Researcher: The binder covers a surface of two helices, a strand and adjoining loops on a DUF2218 domain-containing protein from unclassified Porticoccaceae.

Target: MQIATSCFETLKAISYLKKFCRHFAHKLPTKFDHTGGYVDFPFGDCWLRIKGNVITIRLEAETSDSLAKMEGVVGSHMERFAFRDEVKLSWVRQ

Starting 63-residue minibinder: SREEEEAAEAVRLLREFLRARKERPGARASPEVLERIVRLFRRFLKAGSEEDRREFYEYIASP

Predicted starting complex, target first:
Amino acid sequence: MQIATSCFETLKAISYLKKFCRHFAHKLPTKFDHTGGYVDFPFGDCWLRIKGNVITIRLEAETSDSLAKMEGVVGSHMERFAFRDEVKLSWVRQ
Amino acid sequence: SREEEEAAEAVRLLREFLRARKERPGARASPEVLERIVRLFRRFLKAGSEEDRREFYEYIASP
Repeated sequence: MQIATSCFETLKAISYLKKFCRHFAHKLPTKFDHTGGYVDFPFGDCWLRIKGNVITIRLEAETSDSLAKMEGVVGSHMERFAFRDEVKLSWVRQ
Repeated sequence: SREEEEAAEAVRLLREFLRARKERPGARASPEVLERIVRLFRRFLKAGSEEDRREFYEYIASP
């Protein structure tokens, strides 16, 4: 199991989580609420969690290549939704 | 073999799903359909060509 984590602080955490999850709900199995979300990628699993003003994103995949694919897709989408905060995600691999 | 037959069917279903999404951008699929497609892809990832996998990735990665 390969794991990558990223987080960032924002006063708009709930708004960004909802935009992200609503986008992917059109394409992939997705569940979310005010505290977190889940997107079922063919490449692995994507978990989002809000604690205070911090969004944490956890990616899990069986291979490093699949994890990299998710980092790219998740990163670019979240950075676009959160562009007003100039968010740039960096990933920490475990 | 049964596994080979299931894999071929999964690839056909994935290709039909992707074609339908391209023909009707913005149309919603039911949660049950989405769950089935992802489950089939995960089980039969190696059955599809590299082109099939790239096309599915591009669908998912699109803005």

Modeller: All structures and effects on binding here are computed with a model, not measured.

Researcher: What about V38I with R42K, in the binder's second helix? Val38 touches target Pro29. Arg42 forms salt bridges with target Asp40 and Asp45, hydrogen-bonds to the Phe41 and Gly44 backbones, and touches Pro42.

Modeller: The pair is predicted to impair binding. Ile38 adds contacts with target Leu28 and Pro42, while Lys42 loses Asp45 and Gly44. The reduced polar network may be responsible, though this design cannot separate the swaps.

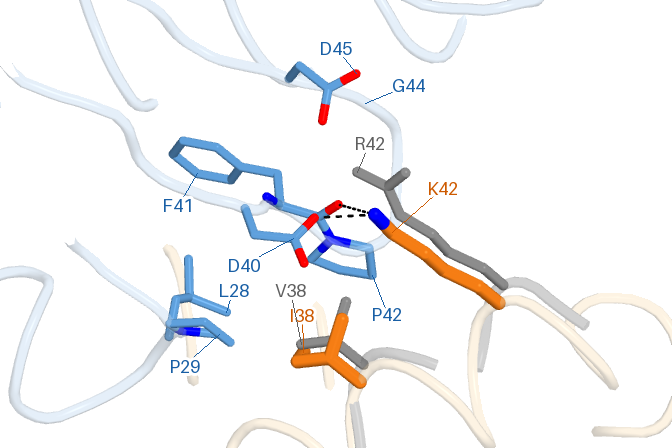
V38I and R42K near target Pro29, Asp40 and Asp45, with old side chains gray, new ones orange and target residues blue. In every panel, a dashed line is a polar contact in that particular model; the text follows the consensus of the predictions, so the two can differ.

Researcher: In the same helix, Leu34 rests against target Lys27, Leu28 and Pro29. What does L34F do?

Modeller: Predicted affinity is much lower, and no reliable bound arrangement emerges. Phenylalanine is also hydrophobic, so its broad ring may simply fit this surface poorly.

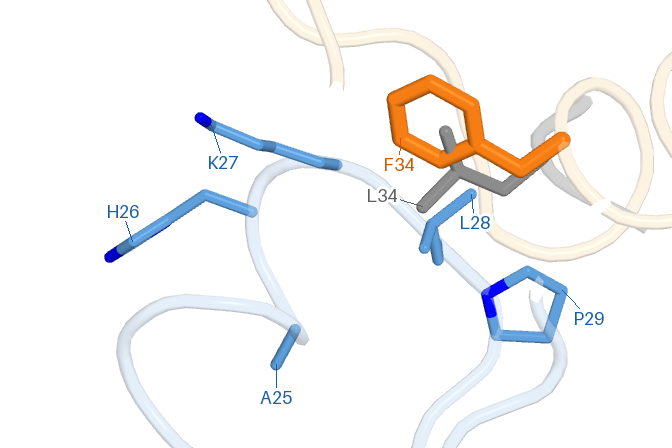
L34F beside target Lys27, Leu28 and Pro29.

Researcher: Phe56, in the binder's third helix, lies against target Pro42. How does F56E fare?

Modeller: It is predicted to be very damaging, leaving the binder's placement uncertain. Aromatic rings pack well against proline, and a carboxylate is probably costly to bury there.

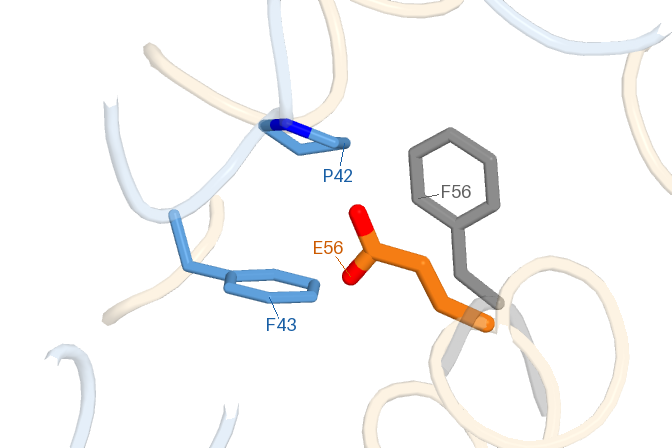
F56E beside target Pro42 and Phe43.

Researcher: And R42L, replacing the arginine that bridges target Asp40 and Asp45?

Modeller: That design is predicted to bind far more weakly. Its contacts cannot be assigned, but leucine's side chain makes no hydrogen bonds, which likely leaves the target's polar groups unsatisfied.

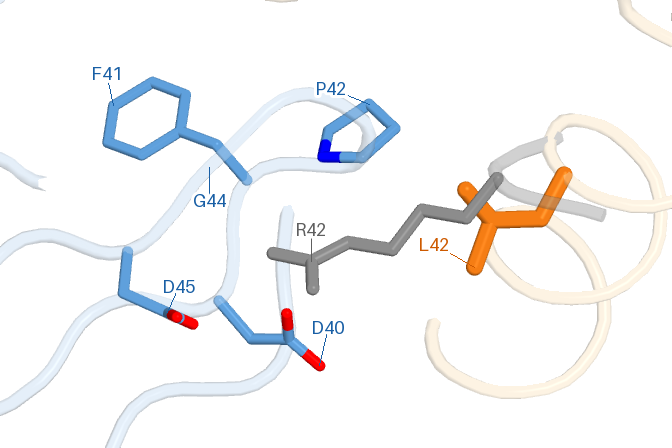
R42L near target Asp40, Gly44 and Asp45.

Researcher: What if F56S puts a small polar group where the binder's ring meets target Pro42?

Modeller: Predicted affinity is lower. Ser56 makes no lasting contact, binder Leu45 now touches target Pro42, and binder Arg42 loses its bond to the target's Gly44 backbone. Serine presumably offers too little nonpolar surface.

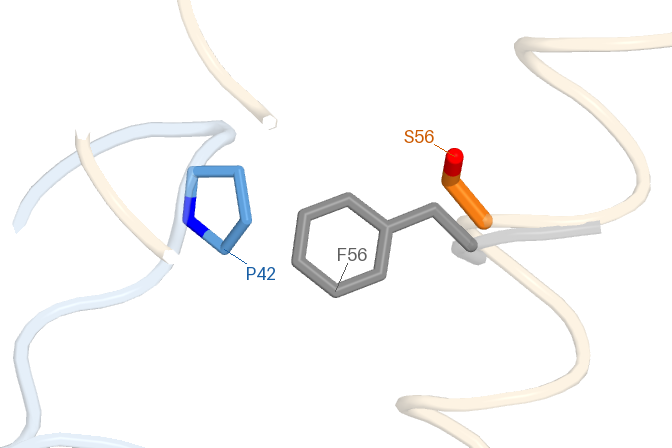
F56S beside target Pro42.

Researcher: Next door, binder Tyr57 contacts target Phe43, Lys69 and Val73. What happens with Y57W?

Modeller: It is predicted to improve binding, and joins the parent sequence. Trp57 touches the same residues, while binder Arg42 stops touching target Pro42. The larger ring may cover this mostly nonpolar patch better, though the contacts alone don't explain the gain.

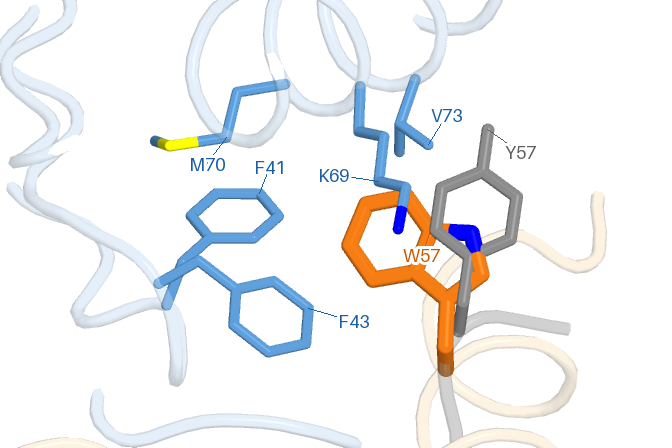
Y57W among target Phe43, Lys69 and Val73.

Researcher: The binder's terminal Pro63 only grazes target His23, Lys27, His77 and Arg80. What about P63I?

Modeller: It is predicted to impair binding severely, with no dependable model of the complex. Such faint contacts don't account for that. Perhaps proline's rigidity helps shape the tail.

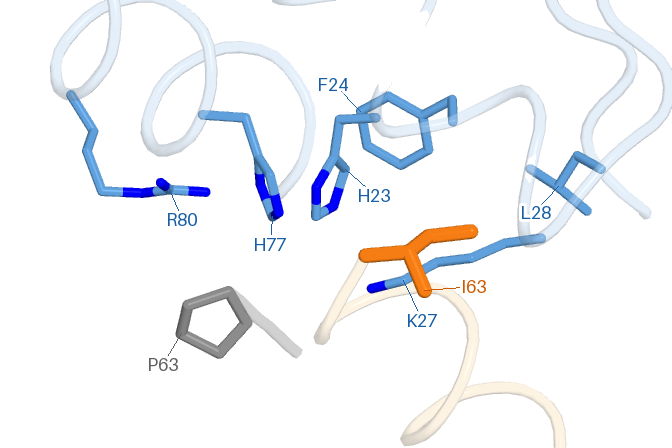
P63I overlaid on the parent's pose, near target His23, Lys27, His77 and Arg80.

Researcher: How does R42K do alone? In the parent sequence, Arg42 still bonds to both target aspartates and the Phe41 and Gly44 backbones.

Modeller: The design is predicted to bind more weakly. Lys42 keeps the salt bridge to target Asp40 and touches Pro42, but loses Asp45 and both backbone bonds. Contacts also shift elsewhere. Since the charge is unchanged, hydrogen-bond geometry seems to matter.

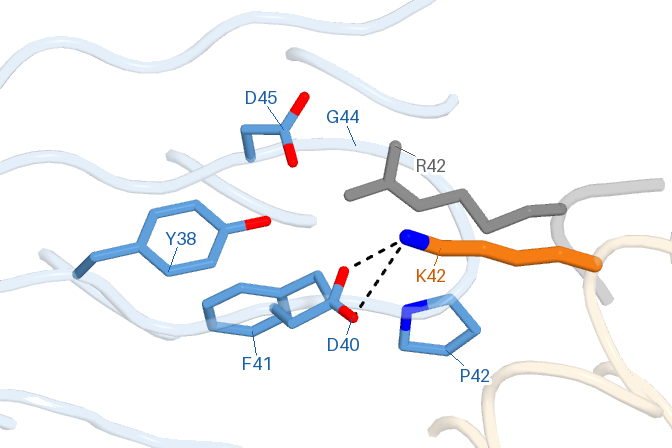
R42K near target Asp40, Pro42 and Asp45.

Researcher: And R42I, in place of that same network of bonds?

Modeller: Predicted affinity is far lower, and the binder finds no convincing position. As with leucine, a purely nonpolar side chain appears unsuited to these carboxylates and backbone groups.

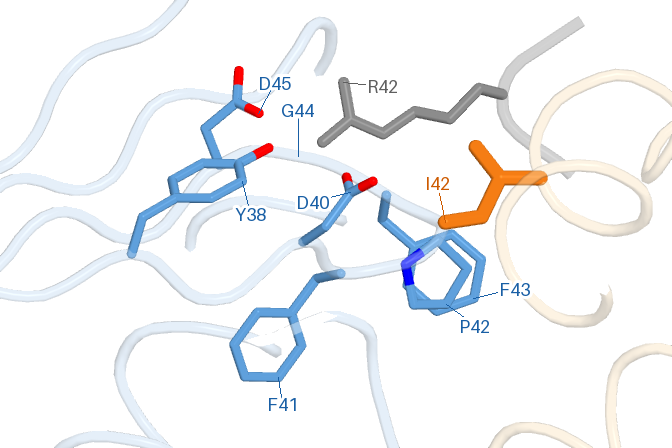
R42I overlaid on the parent's pose, near target Asp40, Gly44 and Asp45.

Researcher: Tyr59, in the binder's third helix, hydrogen-bonds to the target's His26 backbone. It also lies against target Lys27 and bonds to it through its own backbone. What does Y59E do?

Modeller: The swap is predicted to be highly damaging, and the new contacts are uncertain. Glutamate could in principle pair with lysine, but that apparently cannot replace tyrosine's packing and hydrogen-bond donation.

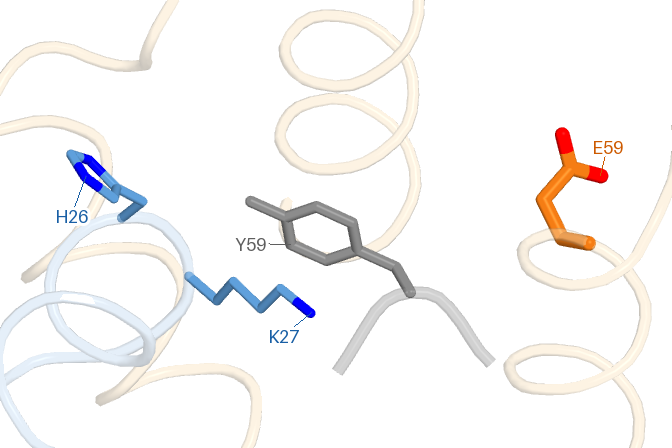
Y59E overlaid on the parent's pose, beside target His26 and Lys27.

Researcher: What about R42H with S62Q? Arg42 holds the target's aspartates and nearby backbone. Ser62, in the binder's tail, bonds to target Lys27 and His77 through its backbone, and to Lys27 through its hydroxyl.

Modeller: Together they are predicted to be advantageous, so both enter the parent sequence. His42 gives up the salt bridges but hydrogen-bonds to target Asp40 and the Phe41 and Pro42 backbones. Gln62 keeps only the backbone bonds, and binder Leu34, Phe41 and Trp57 gain packing. The fit may be closer overall, but neither swap can be credited alone.

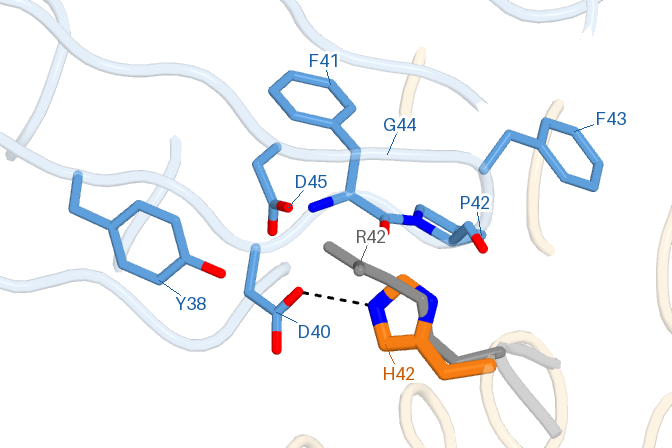
R42H near target Asp40, Phe41 and Pro42.

Researcher: Binder Leu34 still sits on target Lys27, Leu28 and Pro29. How does L34E fare?

Modeller: It is predicted to impair binding greatly. Glu34 has no stable contact, binder Arg28 leaves target His26, and binder Glu35 leaves target Pro29. Leucine's hydrophobic packing may anchor this whole edge.

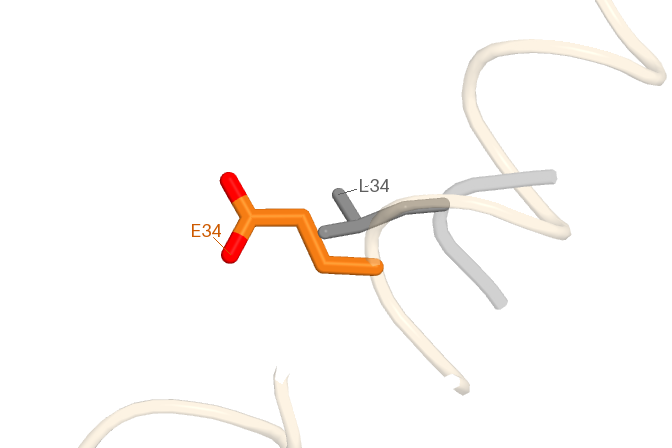
L34E, with the parent binder overlaid on the new pose.

Researcher: Consider R28S with Y59L. Arg28, in a binder loop, touches and hydrogen-bonds to target His26, while Tyr59 engages target His26 and Lys27.

Modeller: This design is predicted to bind much more weakly, without a trustworthy placement. Both swaps remove partners of target His26, a plausible cause, although either could dominate.

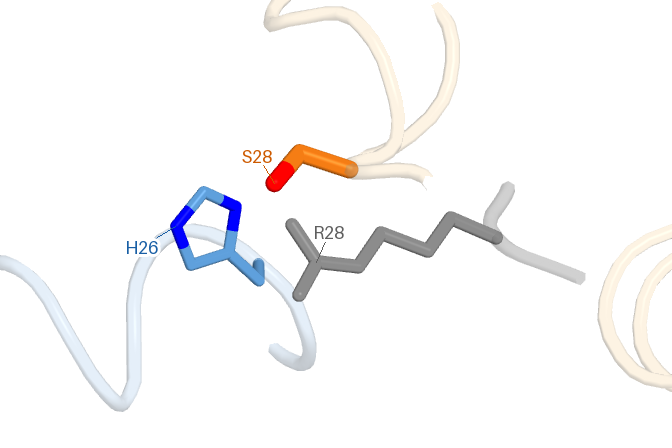
R28S overlaid on the parent's pose, beside target His26.

Researcher: What if L34A shortens the side chain resting on target Lys27, Leu28 and Pro29?

Modeller: Predicted affinity is sharply lower. Ala34 makes no persistent contact, and binder Arg28 and Glu35 again lose their partners, despite new packing elsewhere. Alongside phenylalanine and glutamate, this suggests the site needs both leucine's shape and its hydrophobicity.

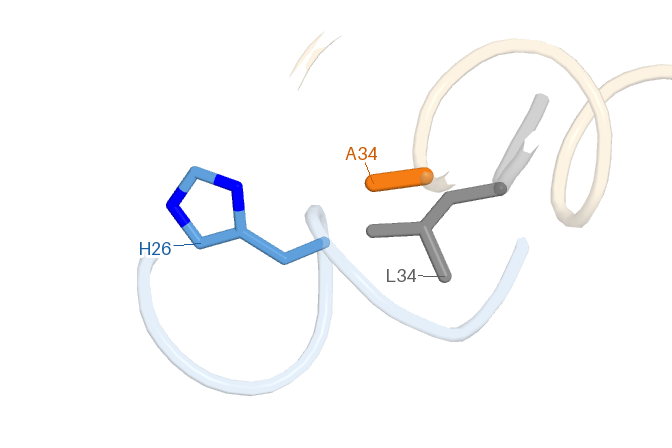
L34A near target His26, with the parent binder overlaid on the new pose.

Researcher: Ile60, in the binder's third helix, touches target Leu28 and Phe41, and its backbone bonds to target Lys27. What about I60V?

Modeller: The design is predicted to bind more tightly and becomes the parent sequence. Val60 keeps those contacts, while binder His42 loses its bond to the target's Pro42 backbone. That offers no clear explanation, though a smaller branched side chain may sit more comfortably.

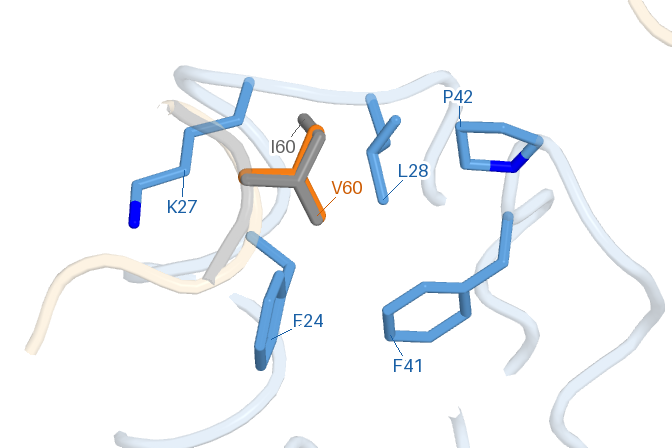
I60V among target Lys27, Leu28 and Phe41.

Researcher: Ala29, in the binder's loop, has no consistent target contact. What does A29P do?

Modeller: It is predicted to be strongly damaging. The proline makes no stable contact either, and binder Gln62 even gains a backbone bond to target His23. The cause may lie outside the contacts, in proline restricting the loop's shape.

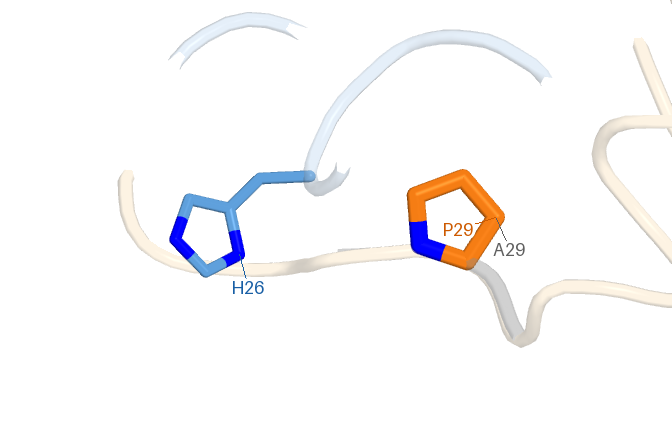
A29P near target His26.

Researcher: And R28P, where the binder's arginine bonds to and leans on target His26?

Modeller: Predicted affinity is much lower. The proline does not engage the target, and binder Leu34 and Glu35 lose contacts while binder Val38 and Phe41 gain some. Losing arginine's bond and constraining the loop could both contribute.

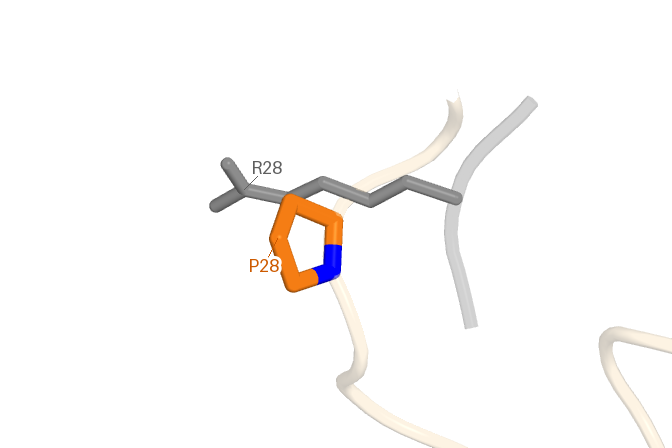
R28P, with the parent binder overlaid on the new pose.

Researcher: The binder's own Phe41, in its second helix, meets target Pro42 and Phe43. How does F41L fare?

Modeller: It is predicted to impair binding substantially. Leu41 touches the same residues, but amid gains elsewhere, binder Leu34 loses target Leu28 and binder Glu35 loses target Pro29. The aromatic ring may help seat the helix.

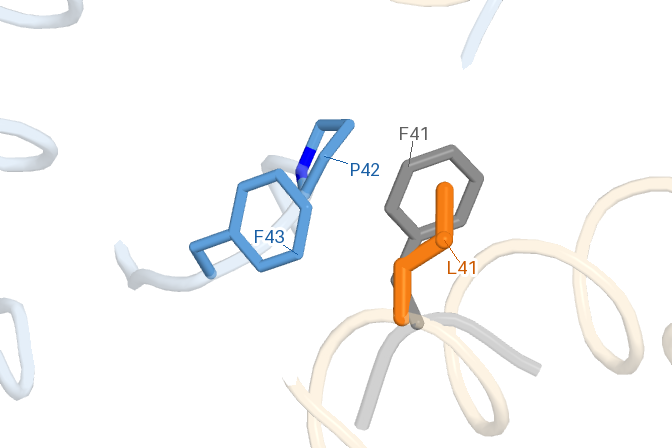
F41L beside target Pro42 and Phe43.

Researcher: Which design is best overall?

Modeller: The one carrying R42H, Y57W, I60V and S62Q. Its interface is confidently modelled, and its predicted affinity is far higher than the starting design's.

Its sequence: SREEEEAAEAVRLLREFLRARKERPGARASPEVLERIVRLFHRFLKAGSEEDRREFWEYVAQP

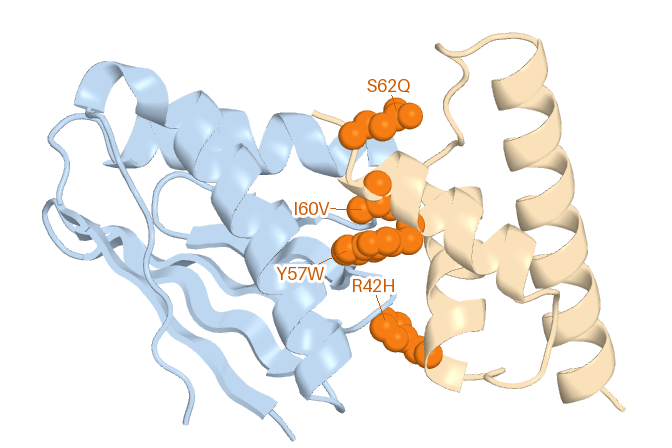
The final complex, with the target pale blue, the binder pale orange and side chains that differ from the start as orange spheres.

Researcher: So what does this target want from a binder?

Modeller: The predictions favor aromatic rings around target Pro42 and Phe43: phenylalanine at binder positions 41 and 56, and tryptophan at 57, reaching target Lys69 and Val73. Along target Lys27 to Pro29, they favor aliphatic side chains of the appropriate size, leucine at binder 34 and valine at 60.

They also favor hydrogen bonds around that packing. Binder Arg28 and Tyr59 hold target His26, while the binder's backbone at 59, 60 and 62 holds target Lys27. Binder position 42 does best when bonding to both target Asp40 and the nearby backbone, with arginine or with histidine, the latter seen only alongside Gln62.

On the binder, the predictions argue against aliphatic residues or lysine at 42, polar replacements at 56, leucine at 41, glutamate at 59, and bulky, tiny or acidic residues at 34. They also disfavor proline at 28 or 29 and isoleucine in place of Pro63, so even loop positions with little target contact deserve care.